# Designing a minibinder against a Tistrella succinoglycan biosynthesis protein

The target, a succinoglycan biosynthesis protein from Tistrella sp., possibly a single domain of it: MVRPWVRFSLLCLLMVPWSGCAAAEQITGSARVIDGDTLSVDGTRIRLYGIDAPETKQSCLDEMQRRWACGREATQWLRSLVSGQTVVCDVLDQDRYGRVVGRCLVNGYDINRRMVADGMAVAYVNYSRDYVADQASAQAAGRGLWAGRFTMPWEYRRQSRPQ

The starting design, a 79-residue minibinder: DEDFEEKFKDIKLFYNAVNFANKLFLKLGDEELENMADSILDMIDKVDPGDDPTEEEKKELYKKGKKLYEKYKKKYKNQ

The two are predicted to dock like this:
């Protein structure tokens, strides 16, 4: 005798291989910030879709060419957006390492977009063009990273990895 | 334990296993094992999604994963 909950699971298994894993999956809960583009929501690590934040150890230059800890600032900014809040994340993909890639909302506001619009992350166009306009707005206003000069986060990672 | 190495040569399977373990330890309230799992996930999270881990990075990930598994086994499977 199969319990009703087991029948739901079996039905998903029969449908998933052919339809893909595009079913609308949401992860909801309190968040722990890992870095400027990665959260743990209800214990599940989620990489913020379509954005790339400076690495935690990365420094940037402000308008007066003074160094500032832009990686730590981006992390703290994300923390300020989610602290004490319920975060709802739509699972959009898994990357090649199995990392969950998602779009996360607080009170209905897209925090992936907030990070780019506030100049604390860049639009990562290899994965999405959704935040290009938000980046353009941050650039025009000289917000965050765009106040001065910085190395793109993917370039910083490439320079930092041993060969 | 040689099975551990074979089972987790696929980094995606390894990541999923550690991520599941991290969530389990959070729910169990086991801060030590949760932190060990977090450390492993942090190493993977630093790899650009378009890149593969280096052989040195894989070796270190495997070493930490085996240590986590042995500690979990000792703490929960010997009770």
């Amino acid at each position: 005798m199969v319990r009703p909950w087991v029948r739901f699971s079996l039905l998903c298994l029969l449908m998933v291989p052919w339809s893909g894993c595009a079913a609308a999956e949401q992860i909801t809960g309190s968040a722990r910030v890992i870095d400027g583009d990665t959260l743990s929501v209800d214990g599940t690590r989620i990489r913020l879709y379509g954005i790339d934040a400076p690495e935690t150890k990365q420094s940037c230059l402000d308008e007066m060419q003074r160094r500032w800890a832009c990686g730590r600032e981006a992390t703290q900014w994300l923390r300020s957006l989610v602290s004490g809040q319920t975060v709802v994340c739509d699972v959009l993909d898994q990357d090649r390492y199995g990392r969950v890639v998602g779009r996360c909302l607080v009170n209905g506001y897209d925090i992936n977009r907030r990070m780019v619009a506030d100049g604390m992350a860049v639009a990562y166009v290899n994965y999405s063009r959704d935040y290009v306009a938000d980046q353009a707005s941050a650039q025009a206003a000289g917000r965050g990273l765009w106040a001065g000069r910085f190395t793109m986060p993917w370039e910083y990672r490439r320079q930092s990895r041993p060969q | 334990d040689e099975d551990f190495e074979e089972k987790f040569k696929d980094i995606k399977l390894f990541y999923n296993a550690v991520n599941f373990a991290n969530k389990l330890f959070l729910k169990l309230g086991d801060e030590e094992l949760e932190n060990m799992a977090d450390s492993i996930l942090d190493m993977i999270d630093k790899v650009d999604p378009g890149d593969d881990p280096t052989e040195e990075e894989k070796k270190e990930l495997y070493k930490k994963g085996k240590k986590l598994y042995e500690k979990y086994k000792k703490k929960y499977k010997n009770q």

The site was rich in arginine. The target's strands presented Arg32, Arg45 and Arg99, its loops Arg96, Tyr97 and Arg161, and one of its helices Arg157. The binder met this surface with helix 2, the acidic helix 3, the following loop and the beginning of helix 4.

All structures and effects on binding here were computed, and none has been tested experimentally. Each trial edited the best design so far, called the parent, and was compared with it.

## The faces of helices 2 and 3

In trial 1, Lys12Leu was classified as affinity-reducing by the prediction. The binder's Lys12 had lain against the target's Tyr97 and Gly98, whereas the leucine variant could not be placed reliably on the target. Leucine is branched and less flexible than lysine, so it may have fitted poorly so close to the target's backbone.

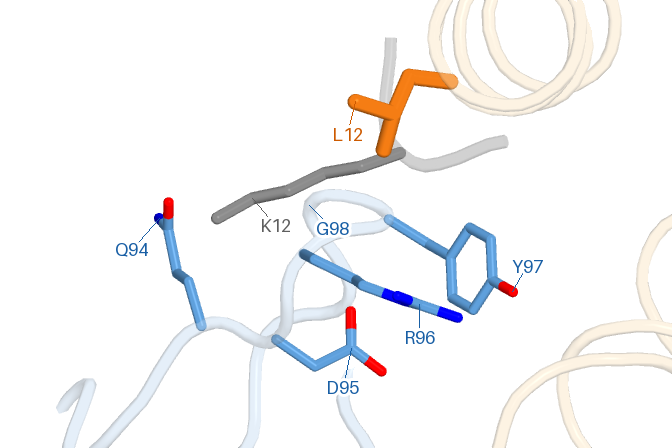
Lys12Leu beside the target's Tyr97 and Gly98, with the old side chain in gray, the new one in orange and target residues in blue. These views use one predicted model apiece and draw its polar contacts as dashes; the text follows the consensus of the predictions, so the two can differ.

In trial 2, Lys23Phe/Ile44Leu seemed to hurt modeled binding. The binder's Lys23 had hydrogen-bonded to the target's Thr44, which a phenylalanine side chain cannot do. The binder's Ile44 had rested on the target's Tyr97, with a backbone hydrogen bond to Arg99. The variant's position was uncertain, and either edit could have been responsible.

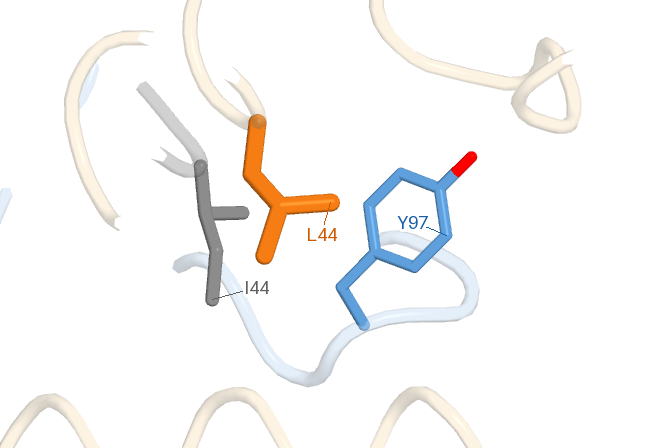
Ile44Leu next to the target's Tyr97.

Swapped into the parent in trial 3, Leu26Val/Asp42Glu/Gly50Arg/Asp51Arg was predicted to impair binding. The binder's Leu26 had only grazed the target, but its Asp42 and Asp51 had formed salt bridges with the target's Arg45 and Arg161, and its Gly50 a backbone hydrogen bond with Arg96. No dependable complex emerged. Adding arginines to an already positive site plausibly caused repulsion, although no edit was tested alone.

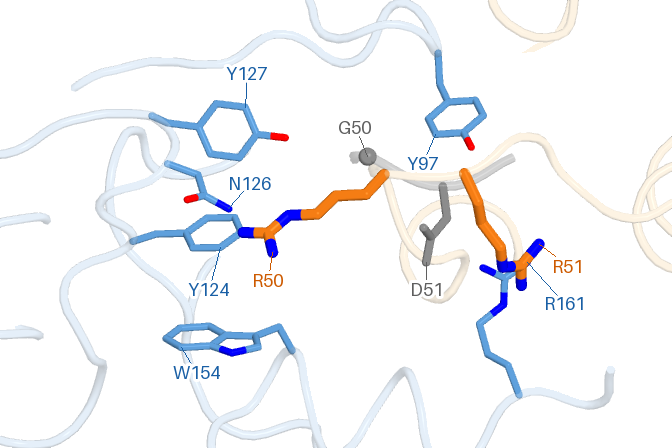
Gly50Arg and Asp51Arg overlaid on the parent's pose, near the target's Tyr97, Trp154 and Arg161.

The trial 4 mutant, Leu41Val/Glu57Ala, fell into the class predicted to reduce affinity. The binder's Leu41 had leaned on the target's Arg45, and its Glu57 had paired with the target's Arg161. Valine has less reach and alanine has no charge, so both contacts may have suffered, but the docking was too uncertain to tell.

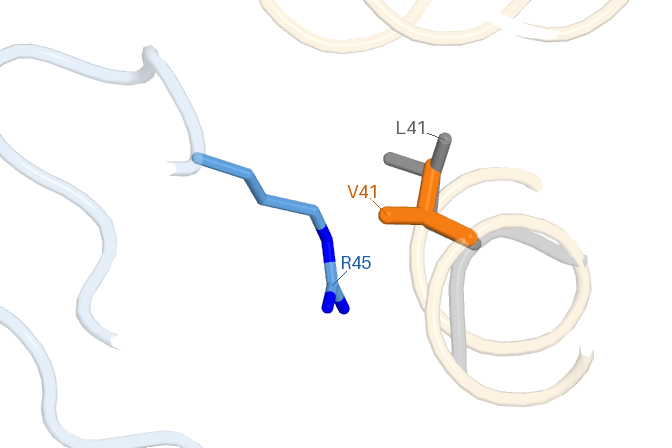
Leu41Val overlaid on the parent's pose, beside the target's Arg45.

## Binder position 45 and its surroundings

In trial 5, Lys12Phe/Asp45Tyr appeared to harm computed binding. The binder's Asp45 had made a salt bridge with the target's Arg45 and a backbone hydrogen bond with Arg99. Tyrosine removed that negative charge, while phenylalanine put a rigid ring where Lys12 had met the target's Tyr97 and Gly98. The variant found no convincing fit.

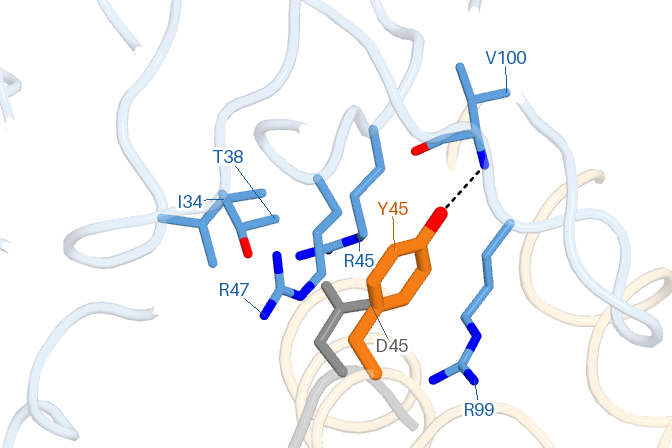
Asp45Tyr among the target's Thr38, Arg45, Arg47 and Arg99.

Introduced alone in trial 6, Asp45His weakened predicted binding. Histidine is larger than aspartate and mostly neutral, so it could not replace the salt bridge to the target's Arg45, and the complex became uncertain. This single edit suggested that a small acidic side chain suited the position.

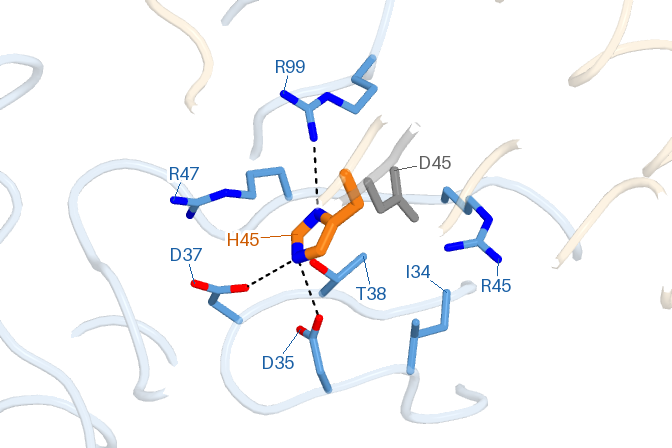
Asp45His near the target's Asp35, Thr38, Arg45 and Arg99.

For trial 7, the mutant was Lys23Arg/Asp45Tyr and the predicted classification was affinity-reducing. Arginine kept the charge and hydrogen-bonding ability that the binder's Lys23 had offered the target's Thr44, yet no reliable arrangement resulted. Losing the acid at binder position 45 was the likelier cause, though arginine may have contributed.

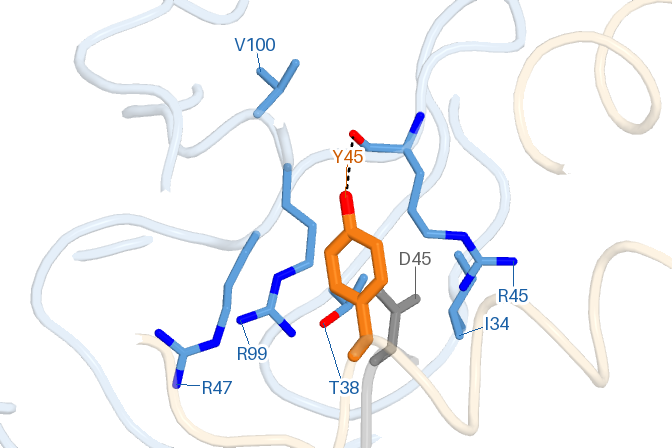
Asp45Tyr with the target's Ile34, Arg45 and Arg99 around it.

## The loop after helix 3

In trial 8, Pro49Val/Asp51Val seemed to hurt modeled binding badly. The binder's Pro49 had nestled against the target's Arg47 and Tyr127, while its Asp51 had a salt bridge to the target's Arg161 and a backbone hydrogen bond to Tyr97. The variant had no well-defined placement. Removing both proline's backbone restraint and a negative charge may have unsettled the loop.

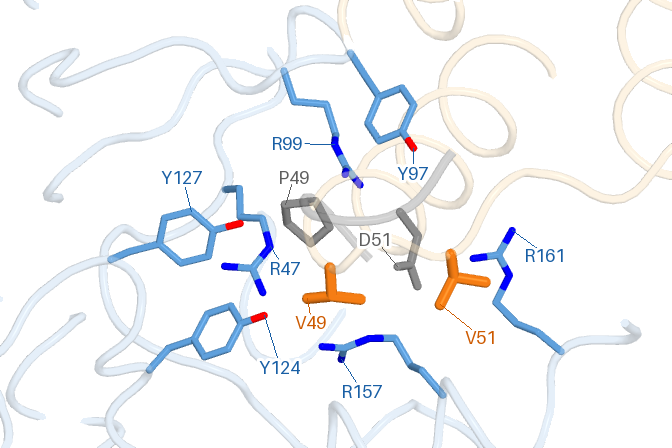
Pro49Val and Asp51Val overlaid on the parent's pose, near the target's Arg47, Tyr97, Tyr127 and Arg161.

Placed in the parent in trial 9, Asp51Ser/Thr54Val was expected to impair binding. The binder's Thr54 had only brushed the target's Arg161 and Pro162. Serine kept binder position 51 small and polar but could not form a salt bridge, and the docking was again doubtful. The results at this position suggested a need for negative charge, though it was never edited alone.

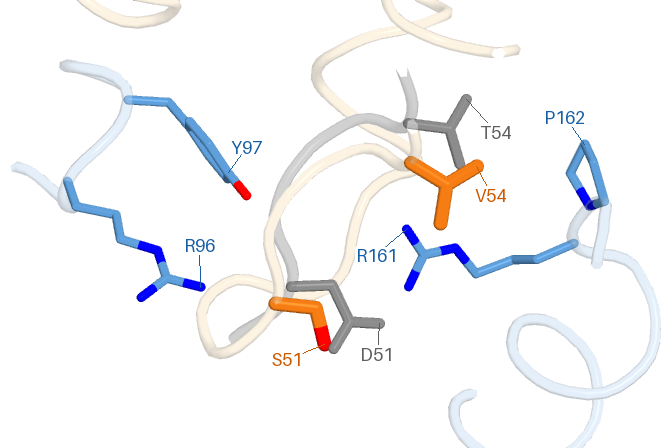
Asp51Ser and Thr54Val near the target's Arg96, Tyr97, Arg161 and Pro162.

The trial 10 mutant, Val47Ile, was classified as affinity-enhancing by the prediction and became the parent. Like valine, isoleucine lay against the target's Tyr97 and made a backbone hydrogen bond to Arg99. Its extra carbon may have filled the space better and shifted the loop. Backbone hydrogen bonds from the binder's Gly50 to the target's Arg96, and from its Asp52 to Tyr97, disappeared. In exchange, the binder's Asp51 gained one to Arg96, its Thr54 bonded to the backbone of the target's Pro162, and its Glu56 touched that proline.

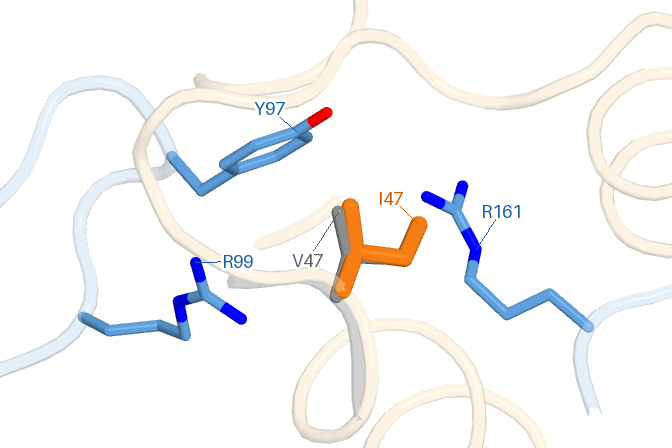
Val47Ile beside the target's Tyr97, Arg99 and Arg161, with the earlier binder overlaid on the variant's pose.

In trial 11, Phe20Ile/Asp45Phe/Asp48Glu/Tyr69Phe appeared detrimental to computed binding. Binder positions 20 and 69 made no lasting target contact before or after, and Glu48 kept the salt bridge to the target's Arg157. The new Phe45 lay against the target's Thr38, Arg45 and Arg99, but gave up the salt bridge and backbone hydrogen bond. The binder's Ile44 shifted from the target's Tyr97 to Arg99, and its Pro49 and Thr54 lost hydrogen bonds to the target's Arg96 and Pro162. A ring could thus fit at position 45, but apparently did not make up for the acid.

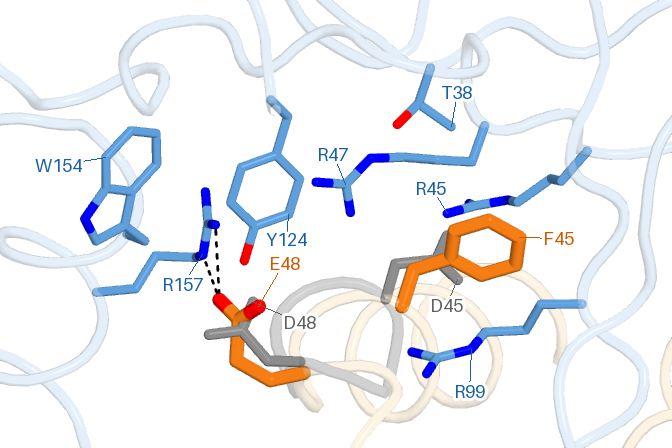
Asp45Phe and Asp48Glu among the target's Thr38, Arg45, Arg99 and Arg157.

## Helix 2 and the beginning of helix 4

Swapped in for trial 12, Lys12Tyr/Asn19Tyr/Lys23Ser/Lys77Ile severely impaired predicted binding. In the parent, Lys12 had met the target's Tyr97 and Gly98, Asn19 had skimmed its Arg45 and Lys23 had touched its Gly43, while Lys77 had no consistent partner. The variant could not be docked with any certainty, perhaps because the new rings crowded helix 2 away from the target.

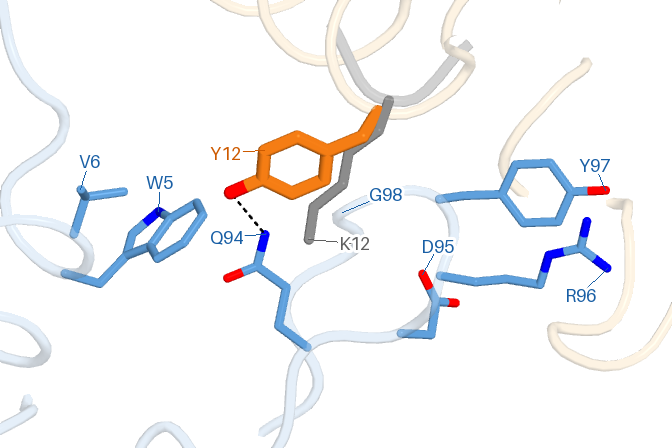
Lys12Tyr near the target's Gln94, Tyr97 and Gly98.

The trial 13 mutant, Ile11Met/Asn19Gln/Leu41Met/Lys46Gly, was classed as likely to enhance affinity and was carried forward. Glutamine, one carbon longer than asparagine, reached the target's Thr44 and hydrogen-bonded to the backbone of its Arg45. The binder's flexible Met11 and Met41 preserved the contacts with the target's Tyr97 and Arg45, respectively. Gly46 removed a positive charge that had sat at the fringe of the target's Arg99 and Arg157, possibly easing repulsion. The glutamine contacts were the most visible change, but the credit belonged to the whole set.

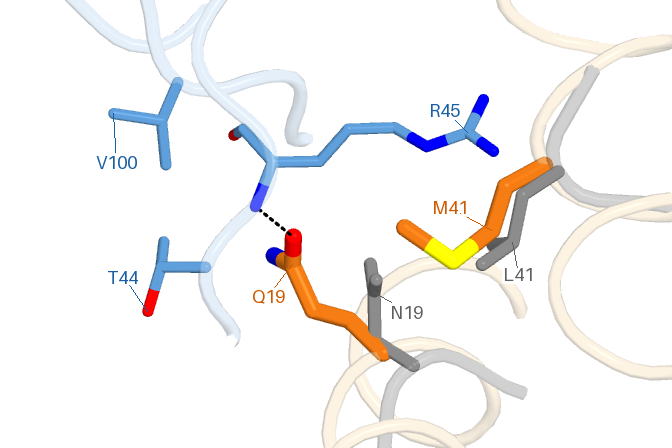
Asn19Gln and Leu41Met beside the target's Thr44, Arg45 and Val100.

In trial 14, Lys12Ala/Glu56Ala seemed to help modeled binding, and the variant became the parent. The binder's Lys12 had spanned the target's Gln94, Tyr97 and Gly98. Alanine touched only Tyr97, and the binder's Asn16 gained a hydrogen bond to the target's Gln94. Since leucine, phenylalanine and tyrosine at binder position 12 had all appeared in poorer variants, space there was probably tight. Glu56 had no stable contact in this parent, whereas Ala56 settled against the target's Pro162 and Gln163, and the binder's Thr54 also reached Gln163. Either alanine, or both, could explain the gain.

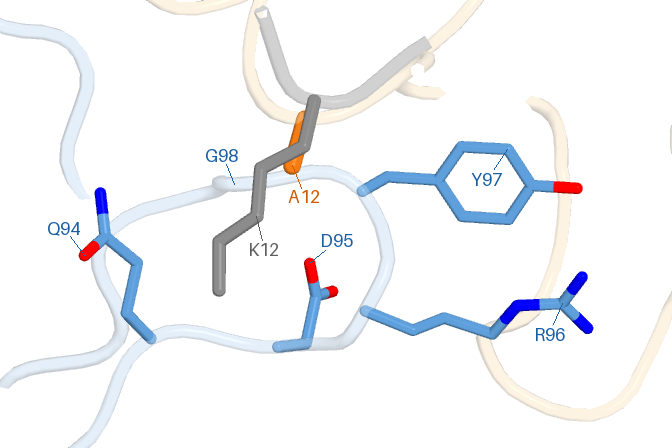
Lys12Ala next to the target's Gln94, Tyr97 and Gly98.

Introduced into the parent in trial 15, Gln19Tyr/Glu57Met sharply reduced predicted binding. Tyrosine replaced the glutamine that had touched the target's Thr44 and bonded to the backbone of its Arg45. Methionine replaced the glutamate that had paired with the target's Arg161 and touched Pro162. No trustworthy complex remained, plausibly because both edits removed polar anchors.

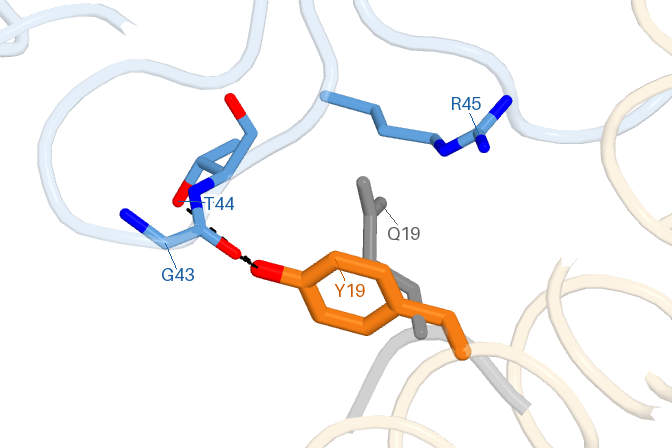
Gln19Tyr near the target's Gly43, Thr44 and Arg45.

## The interface as a whole

The best design came from trial 14 and carried Ile11Met/Lys12Ala/Asn19Gln/Leu41Met/Lys46Gly/Val47Ile/Glu56Ala. It was predicted to bind far better than the starting design, with a confidently modeled interface.

Its sequence: DEDFEEKFKDMALFYNAVQFANKLFLKLGDEELENMADSIMDMIDGIDPGDDPTEAEKKELYKKGKKLYEKYKKKYKNQ

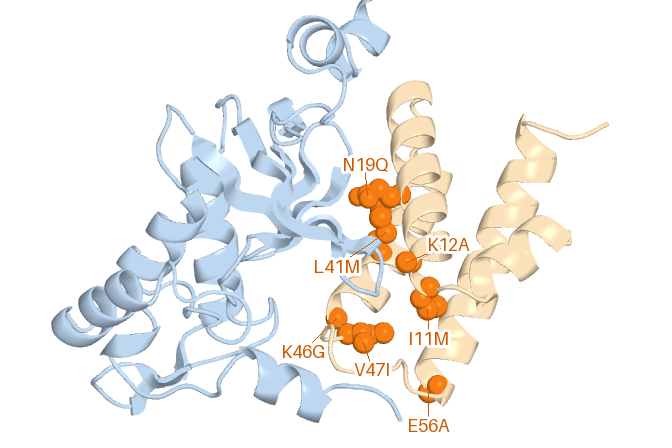
The final complex, with the target in pale blue, the binder in pale orange and side chains that differ from the start as orange spheres.

The predictions favored acidic binder residues facing the target's arginines: Asp38 for Arg32 and Arg45, Asp42 and Asp45 for Arg45, Asp48 for Arg157, Asp52 for Arg96, and Asp51 and Glu57 for Arg161. Every variant lacking the acid at binder position 45, 51 or 57 fared worse, although only position 45 was tested alone.

Around the target's Tyr97, the models favored nonpolar side chains at binder positions 11, 44, 47 and 53, with isoleucine preferred to valine at 47. The best design also had small alanines at 12 and 56, a flexible methionine at 41, and hydrogen-bonding Asn16, Gln19, Lys23 and Thr54, though these were not assessed individually.

Mostly on the evidence of combined edits, the predictions argued against bulky side chains at binder position 12, tyrosine at 19, rings at 45, arginines at 50 and 51, and replacing Pro49 together with Asp51.